# Reading a nanobody interface on an HSP90-like ATPase domain protein

The target is a histidine kinase/HSP90-like ATPase domain-containing protein from an Actinomycetes bacterium, and the sequence used may represent a single domain. Its binding site combines a stretch of strand with neighboring helical surface.

Target sequence: MDEIEILLLGDLTISVAAPASETLMLLIDMAHELGEISYLDPSAGLLEIVIEFVEEPTSSVLLSMQGRGNATTEVFCSVEPLSGGVSPPADAVARLLHRTLIHADSP

Starting nanobody: QVQLVESGGGSVQAGGSLRLSCAASGNTFSLVIMGWFRQGPGKEREGVASILTLSGRTYYTDSVKGRFTISQDNAKNTIYLQMNSLKPEDTAMYFCAGGNTYRSVRLIAENFDYWGRGTQVTVSS

In silico complex, binder last:
């Protein structure tokens, strides 16, 4: 029962202390809690989630994984509204994702 | 390069059950989505059920919900379709399909990369 370290770095980057394959499984679990997966390409390291927000438009959140050696994966986040309007700021979405990952990885 | 081989088809009376199997071989670690399609006589191929292999999340077309169950055995690289309460309109050639990418339009044939040859299911009155 080892805890995986998950850190929010800078504006839009989440660092996960796990290889890309394990990180993807965590992101899929997170995605199912937050919304609907709209696109998944493991070989490209891409995962897209459609999230319904209370005060902002339903938005597409694109996650891009990049392995850093065999021990760490960096996850980059971008956000676009599905139609018109202003999506939540990407840094606010990154904080939501980080919080969700920490709770989803509870022992 | 993935090969899919279906088995378990046959003839059964209405109300009966069948279990289809699809064994995947080759470069199977890249399969993120697997599923079942069917094609009845004179009809277009339609999606039946699919499973997101990494999480086990399942999807079904409306006409089979509650009667059919898709499942997987990752140790054997195999998916199954348990078909209960079969009806004559379920008569079709059933195809296993697999894909390297998943898209939210889940039961469209164009989103799958690999296909089996099919196994026939015939349901009589």
């Amino acid at each position: 029962m080892d805890e995986i370290e998950i850190l929010l770095l800078g504006d839009l980057t989440i660092s996960v202390a796990a290889p890309a394959s394990e990180t993807l499984m965590l992101l899929i679990d997170m995605a199912h809690e937050l919304g609907e997966i709209s696109y998944l390409d493991p070989s490209a390291g891409l995962l897209e989630i459609v999230i319904e927000f209370v005060e902002e438009p339903t938005s597409s959140v694109l996650l891009s994984m990049q392995g850093r050696g065999n021990a760490t994966t960096e996850v980059f986040c971008s956000v676009e509204p599905l139609s018109g309007g202003v999506s939540p700021p990407a840094d606010a979405v990154a904080r939501l994702l980080h919080r969700t990952l920490i709770h989803a990885d509870s022992p | 390069q993935v090969q899919l081989v279906e088995s378990g088809g046959g003839s059964v009376q209405a109300g009966g059950s069948l279990r289809l199997s699809c064994a995947a071989s080759g470069n199977t670690f890249s399969l993120v989505i697997m599923g079942w399609f069917r094609q009845g006589p004179g009809k277009e191929r339609e999606g039946v059920a699919s499973i997101l292999t990494l999480s086990g999340r399942t999807y079904y077309t409306d006409s089979v919900k509650g009667r059919f169950t898709i499942s997987q055995d990752n140790a054997k690289n195999t998916i199954y379709l348990q078909m209960n309460s079969l009806k004559p309109e379920d008569t079709a050639m059933y195809f296993c399909a697999g894909g390297n990418t998943y898209r939210s339009v889940r039961l469209i044939a164009e989103n799958f990369d690999y296909w089996g040859r099919g196994t026939q299911v015939t349901v009589s009155s």

Every structure and binding effect described here comes from prediction rather than experiment. Numbering is sequential along each chain and follows no antibody scheme.

Initially, the nanobody's CDR3 loop lies along the target strand. Its Tyr102 and Ser104 form backbone hydrogen bonds with target Leu40 and Ser38, while its Thr101, Arg103 and Arg106 meet target Asp41, Tyr39 and Glu36, respectively. CDR2 lies against target Ile28 and His32, and CDR1 touches target Pro42.

Each variant is compared with the incumbent, the best design so far. Residues belong to the nanobody unless marked as the target's.

## 1. Thr28Ala/Tyr102Ile

How does the starting design respond to Thr28Ala/Tyr102Ile?

Predicted affinity decreases, so the start remains the incumbent. Thr28 in CDR1 has no consistent target contact, whereas Tyr102 rests against target Ile37 and Leu40. Losing its broad ring may be the greater cost, but the variant cannot be placed confidently and the two effects are not separated.

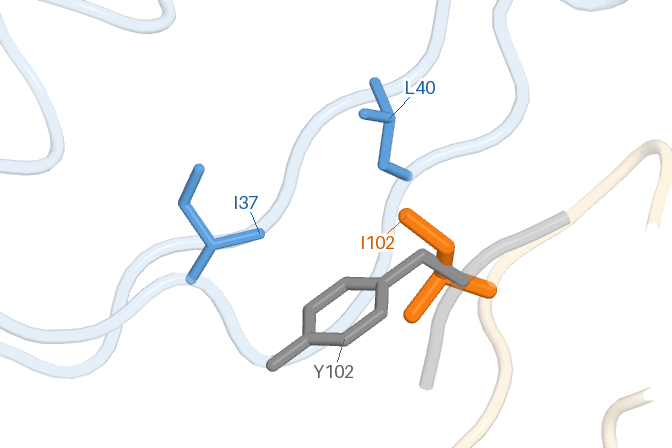
Tyr102Ile is overlaid on the earlier pose near target Ile37 and Leu40, with the old side chain gray, the new one orange and target residues blue. In every panel, a dashed line is a polar contact in that particular model; the description keeps to bonds found in a majority of the models.

## 2. Asn100Glu/Thr101Ile

What follows from Asn100Glu/Thr101Ile in CDR3?

The pair is predicted to strengthen binding and becomes the incumbent. Position 100 only grazes target Leu40 and Pro42 with either side chain. Ile101 keeps threonine's contact with target Asp41 and also reaches target Tyr39. A larger nonpolar group against that aromatic ring is a plausible benefit, although Glu100 may contribute too.

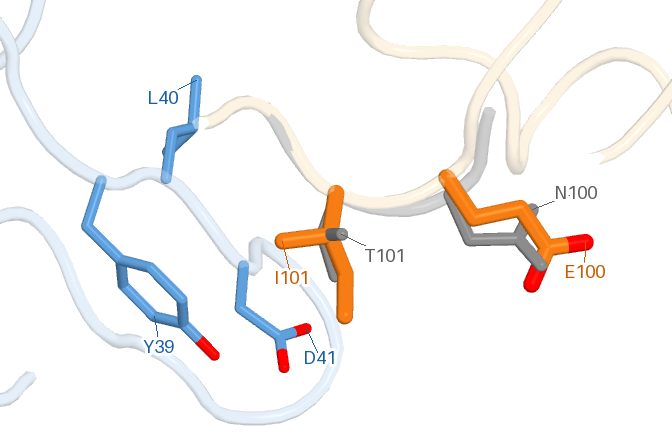
Thr101Ile and Asn100Glu are shown with target Tyr39, Leu40 and Asp41.

## 3. Ser104Leu/Arg106Thr

How does Ser104Leu/Arg106Thr fare farther along the loop?

The calculation favors it, and both replacements are carried forward. Leu104 preserves serine's backbone hydrogen bond and packing with target Ser38 while extending to target Glu36. Arg106 has no stable contact in the incumbent, nor does the threonine replacing it. Added packing by leucine may outweigh the loss of a salt bridge that the incumbent's Arg57 makes with target Glu36.

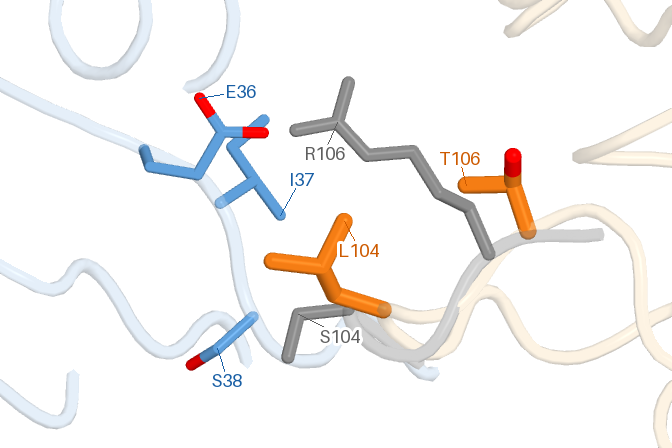
Ser104Leu and Arg106Thr appear with target Glu36, Ile37 and Ser38.

## 4. Arg57Asn/Leu104Phe

What is the effect of Arg57Asn/Leu104Phe?

This variant is predicted to weaken binding and is set aside. In CDR2, Asn57 still lies against target His32 and adds a hydrogen bond to it. Phe104 retains the interactions with target Ser38 but loses leucine's contact with target Glu36, perhaps because a rigid ring fits less well. Tyr102 gains contact with target Ser38, so new contacts alone do not ensure a better prediction.

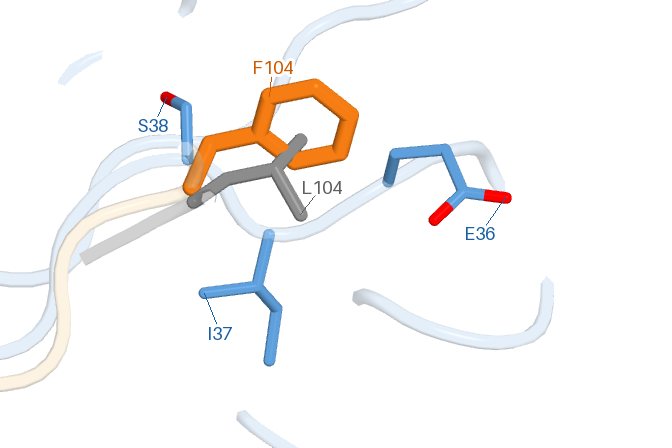
Leu104Phe is drawn beside target Glu36, Ile37 and Ser38.

## 5. Tyr59Ala/Ile101Thr

Where does Tyr59Ala/Ile101Thr stand against the incumbent?

Predicted affinity decreases sharply, and the pair is dropped. Restoring threonine removes the isoleucine that contacts target Tyr39 and Asp41. Tyr59 has no persistent target contact, though its ring could support the nanobody's own structure. With no reliable pose for the variant, either loss could be responsible.

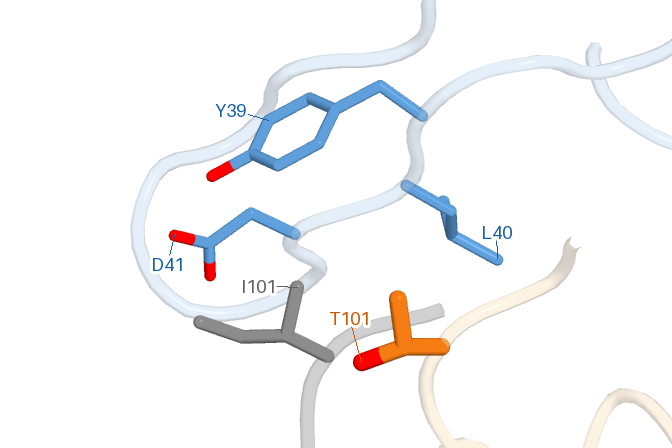
Ile101Thr is shown near target Tyr39, Leu40 and Asp41.

## 6. Val32Leu/Leu54Met

What happens with Val32Leu/Leu54Met, in CDR1 and CDR2?

The calculation strongly disfavors it, leaving the incumbent in place. Leu32 touches target Leu40 and Pro42, just as valine does. Met54 keeps leucine's contacts with target Leu24 and Ile28 and adds target Met25. These contacts do not explain the decline, though crowding by leucine or the cost of ordering a flexible methionine is possible.

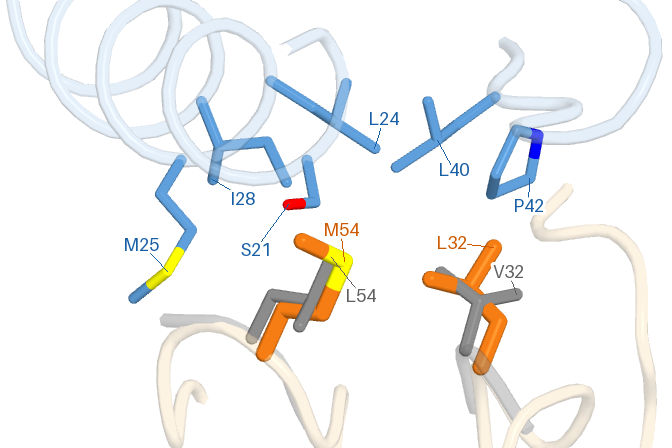
Leu54Met and Val32Leu appear with target Leu24, Met25, Ile28, Leu40 and Pro42.

## 7. Leu52Ile

How does Leu52Ile, an exchange of isomers in CDR2, compare?

It is predicted to weaken binding, so leucine stays. Leu52 lightly brushes target Ile28, His32, Ile37 and Leu40, where helix meets strand. Ile52 brushes only target His32. Isoleucine branches closer to the backbone, which probably leaves this largely nonpolar junction less well filled.

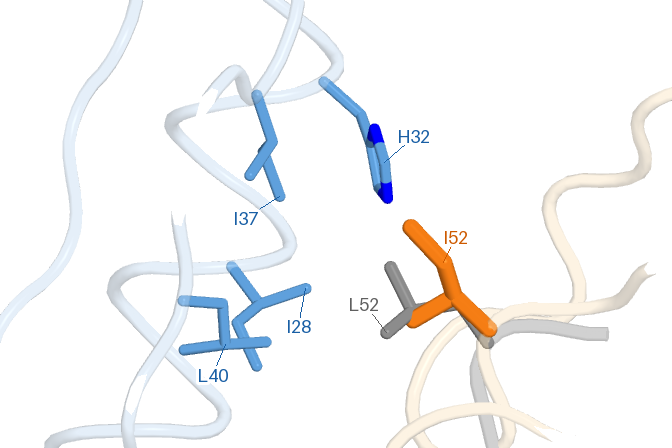
Leu52Ile is shown among target Ile28, His32, Ile37 and Leu40.

## 8. Val105Asp/Phe112Tyr

What does Val105Asp/Phe112Tyr do in CDR3?

Predicted affinity increases, making this the new incumbent. Neither position contacts the target consistently, before or after, so the interface offers no direct explanation. Both side chains become more polar, which might suit solvent exposure or help set the loop's shape.

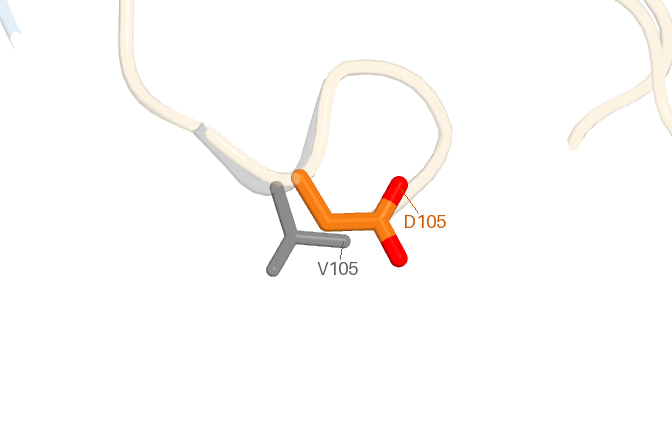
Val105Asp is shown with no target residue near enough to draw.

## 9. Tyr102Trp/Leu104Val

How does Tyr102Trp/Leu104Val change the prediction?

It is predicted to weaken binding greatly and is not kept. In the incumbent, Tyr102 covers target Ile37 and Leu40, and Leu104 lies along target Glu36, Ile37 and Ser38. Tryptophan may be too bulky or valine too short, but the variant has no dependable pose to settle the matter.

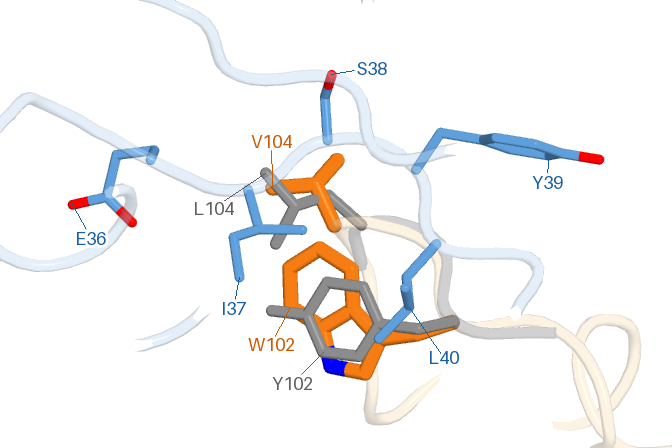
Tyr102Trp and Leu104Val are drawn along target residues Glu36 through Leu40.

## 10. Leu52Glu/Leu104His

What results from Leu52Glu/Leu104His?

The pair is disfavored by the calculation, and both leucines remain. Glu52 trades leucine's light contacts for a hydrogen bond to target His32, while Ser55 loses its own bond to that residue. His104 packs against target Ser38 and bonds to its backbone, but lacks leucine's contacts with target Glu36 and Ile37. The polar groups seem to repay too little for the packing surrendered.

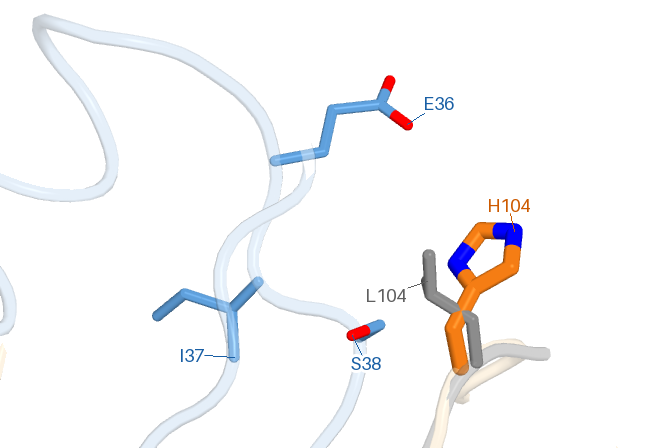
Leu104His appears beside target Glu36, Ile37 and Ser38.

## 11. Tyr102Ile

What does Tyr102Ile do on its own?

Predicted affinity decreases steeply, so tyrosine is retained. Ile102 keeps the backbone hydrogen bond and packing with target Leu40 but no longer reaches target Ile37. Val32 also loses target Leu40, and Leu104 loses target Glu36.

Target Glu36 gains a salt bridge from Arg57 and a hydrogen bond from Tyr59, yet these do not compensate. This single replacement suggests that the tyrosine both supplies packing and seats its neighbors.

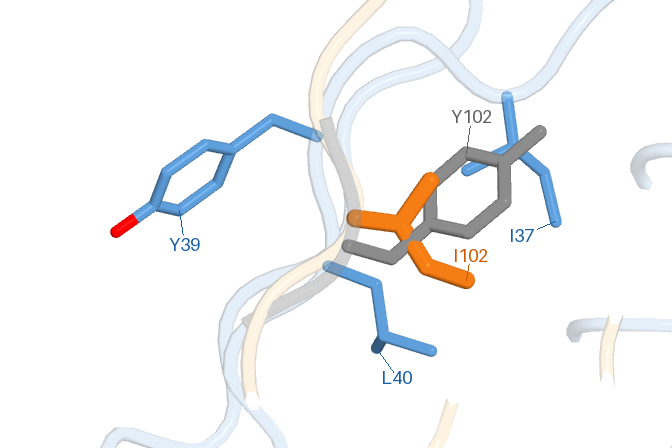
Tyr102Ile is shown with target Ile37, Tyr39 and Leu40.

## 12. Arg103Pro/Leu104Tyr

How does the incumbent compare with Arg103Pro/Leu104Tyr?

The variant is strongly disfavored by the calculation and is discarded. Its position on the target is uncertain. Proline removes the arginine that lies against target Tyr39 and constrains the backbone where CDR3 pairs with the strand. Tyrosine puts a ring where Leu104 fits along target Glu36 to Ser38. Either could disturb the pairing.

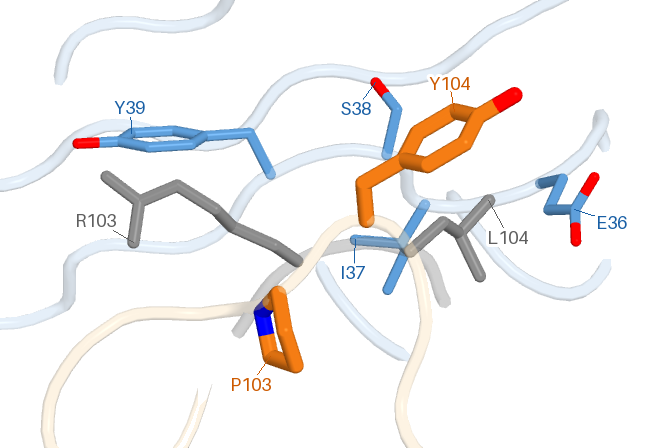
Leu104Tyr and Arg103Pro are overlaid on the earlier pose beside target Glu36, Ile37, Ser38 and Tyr39.

## 13. Leu52Ile

How does Leu52Ile fare now that Asp105 and Tyr112 are present?

This time it is predicted to weaken binding greatly, and leucine again stays. Leucine's glancing contacts with target Ile28, His32, Ile37 and Leu40 give way to no sustained contact at all. Both comparisons suggest that side-chain shape matters even at a lightly touching position.

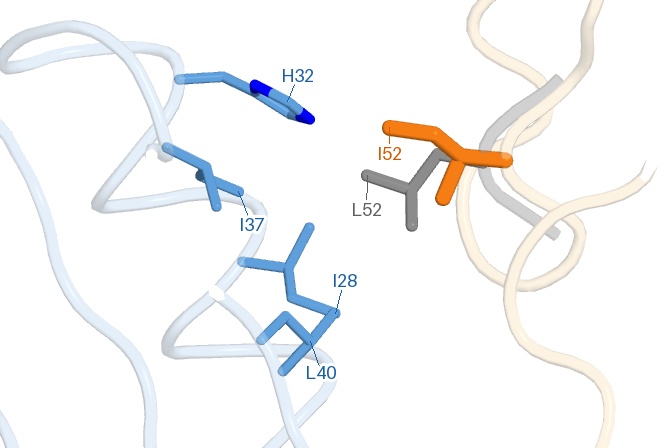
Leu52Ile is drawn near target Ile28, His32, Ile37 and Leu40.

## 14. Arg57Lys/Ile101Arg

What comes of Arg57Lys/Ile101Arg?

Predicted affinity decreases, and the incumbent stands. Lys57 rests against target His32 as arginine does. Arg101 touches target Asp41 without forming a salt bridge and gives up isoleucine's contact with target Tyr39, while Val32 loses target Leu40. Lost nonpolar packing is a likely cause, although the lysine is not tested separately.

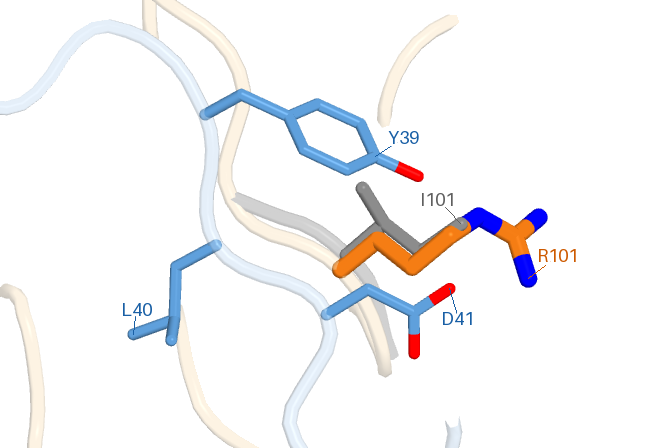
Ile101Arg appears with target Tyr39, Leu40 and Asp41.

## 15. Tyr102Gly/Leu104Arg

What is the outcome of Tyr102Gly/Leu104Arg?

A large decrease in predicted affinity rules it out, and no trustworthy pose emerges. Glycine removes the ring covering target Ile37 and Leu40 and makes the backbone more flexible. Arginine could in principle pair with target Glu36, but it displaces the leucine packed there. Both changes plausibly undermine the fit along the strand.

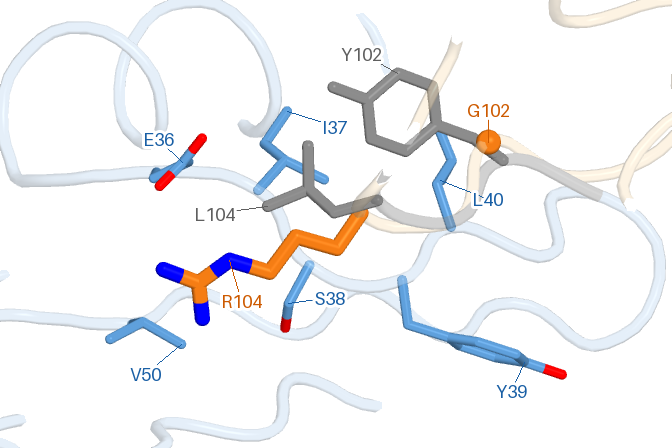
Tyr102Gly and Leu104Arg are overlaid on the earlier pose with target Glu36 through Leu40 and Val50.

## 16. Leu54Trp/Tyr102Ile

How does Leu54Trp/Tyr102Ile perform?

The calculation strongly disfavors the pair, which cannot be positioned with confidence and is not adopted. Tryptophan adds bulk where Leu54 meets target Ile28, and isoleucine again removes the ring over target Ile37 and Leu40. Because Tyr102Ile alone already causes a large predicted loss, little can be concluded about tryptophan.

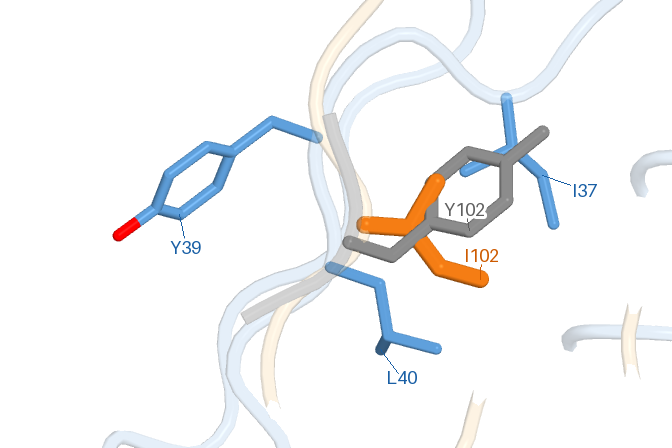
Tyr102Ile is drawn beside target Ile37, Tyr39 and Leu40.

## 17. Gly99Ser

What does Gly99Ser do near the beginning of CDR3?

It is predicted to strengthen binding and becomes the incumbent. Neither glycine nor serine holds a contact with the target, but Leu54 gains one with target Met25. Serine allows fewer backbone conformations and may steady the loop, though the contacts do not establish this.

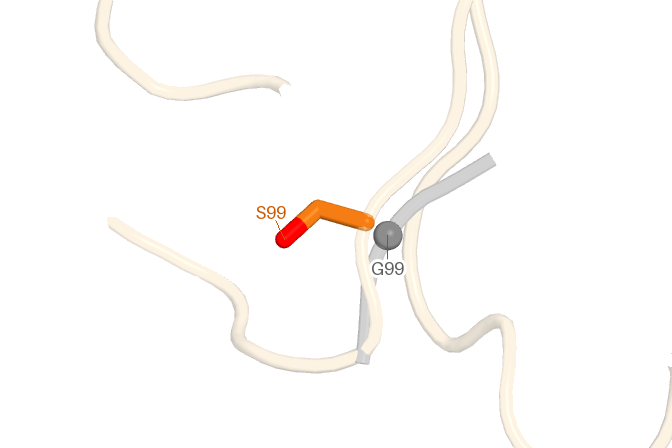
Gly99Ser is shown with no target residue close enough to include.

## The resulting design and what the target prefers

The best design carries Gly99Ser/Asn100Glu/Thr101Ile/Ser104Leu/Val105Asp/Arg106Thr/Phe112Tyr, all in CDR3. The calculation favors it strongly over the start and models its interface with confidence.

Final nanobody: QVQLVESGGGSVQAGGSLRLSCAASGNTFSLVIMGWFRQGPGKEREGVASILTLSGRTYYTDSVKGRFTISQDNAKNTIYLQMNSLKPEDTAMYFCAGSEIYRLDTLIAENYDYWGRGTQVTVSS

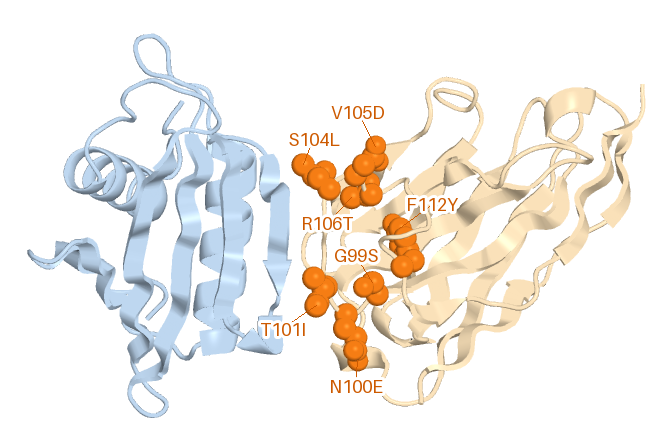
The whole complex shows the target in pale blue and the nanobody in pale orange, with side chains that differ from the start as orange spheres.

The predictions favor a CDR3 that pairs with the target strand, through backbone hydrogen bonds from position 102 to target Leu40 and from 104 to target Ser38. Tyrosine at 102 has the clearest support and, in this design, packs along target Ile37 through Leu40. Around it, the favored arrangement has nonpolar Ile101 against target Tyr39 and Asp41, Arg103 along target Tyr39, and Leu104 against target Glu36 and Ser38. Evidence for these neighbors comes from paired replacements.

On the helical side, the favored design keeps compact Val32 against target Leu40 and Pro42, Leu54 against target Met25 and Ile28, and Leu52 at the junction with the strand. Ser55 hydrogen-bonds to target His32, with Arg57 packed against the same residue. Away from direct contact, serine at 99 and the polar pair Asp105 and Tyr112 are favored.

The predictions argue most directly against isoleucine at 52 or 102. Variants with rings, valine or arginine at 104, proline at 103, or bulkier residues at 32 and 54 are also disfavored, though always in combination. Overall, the calculation prefers well-fitted packing around the paired backbones to extra hydrogen bonds or salt bridges gained at its expense.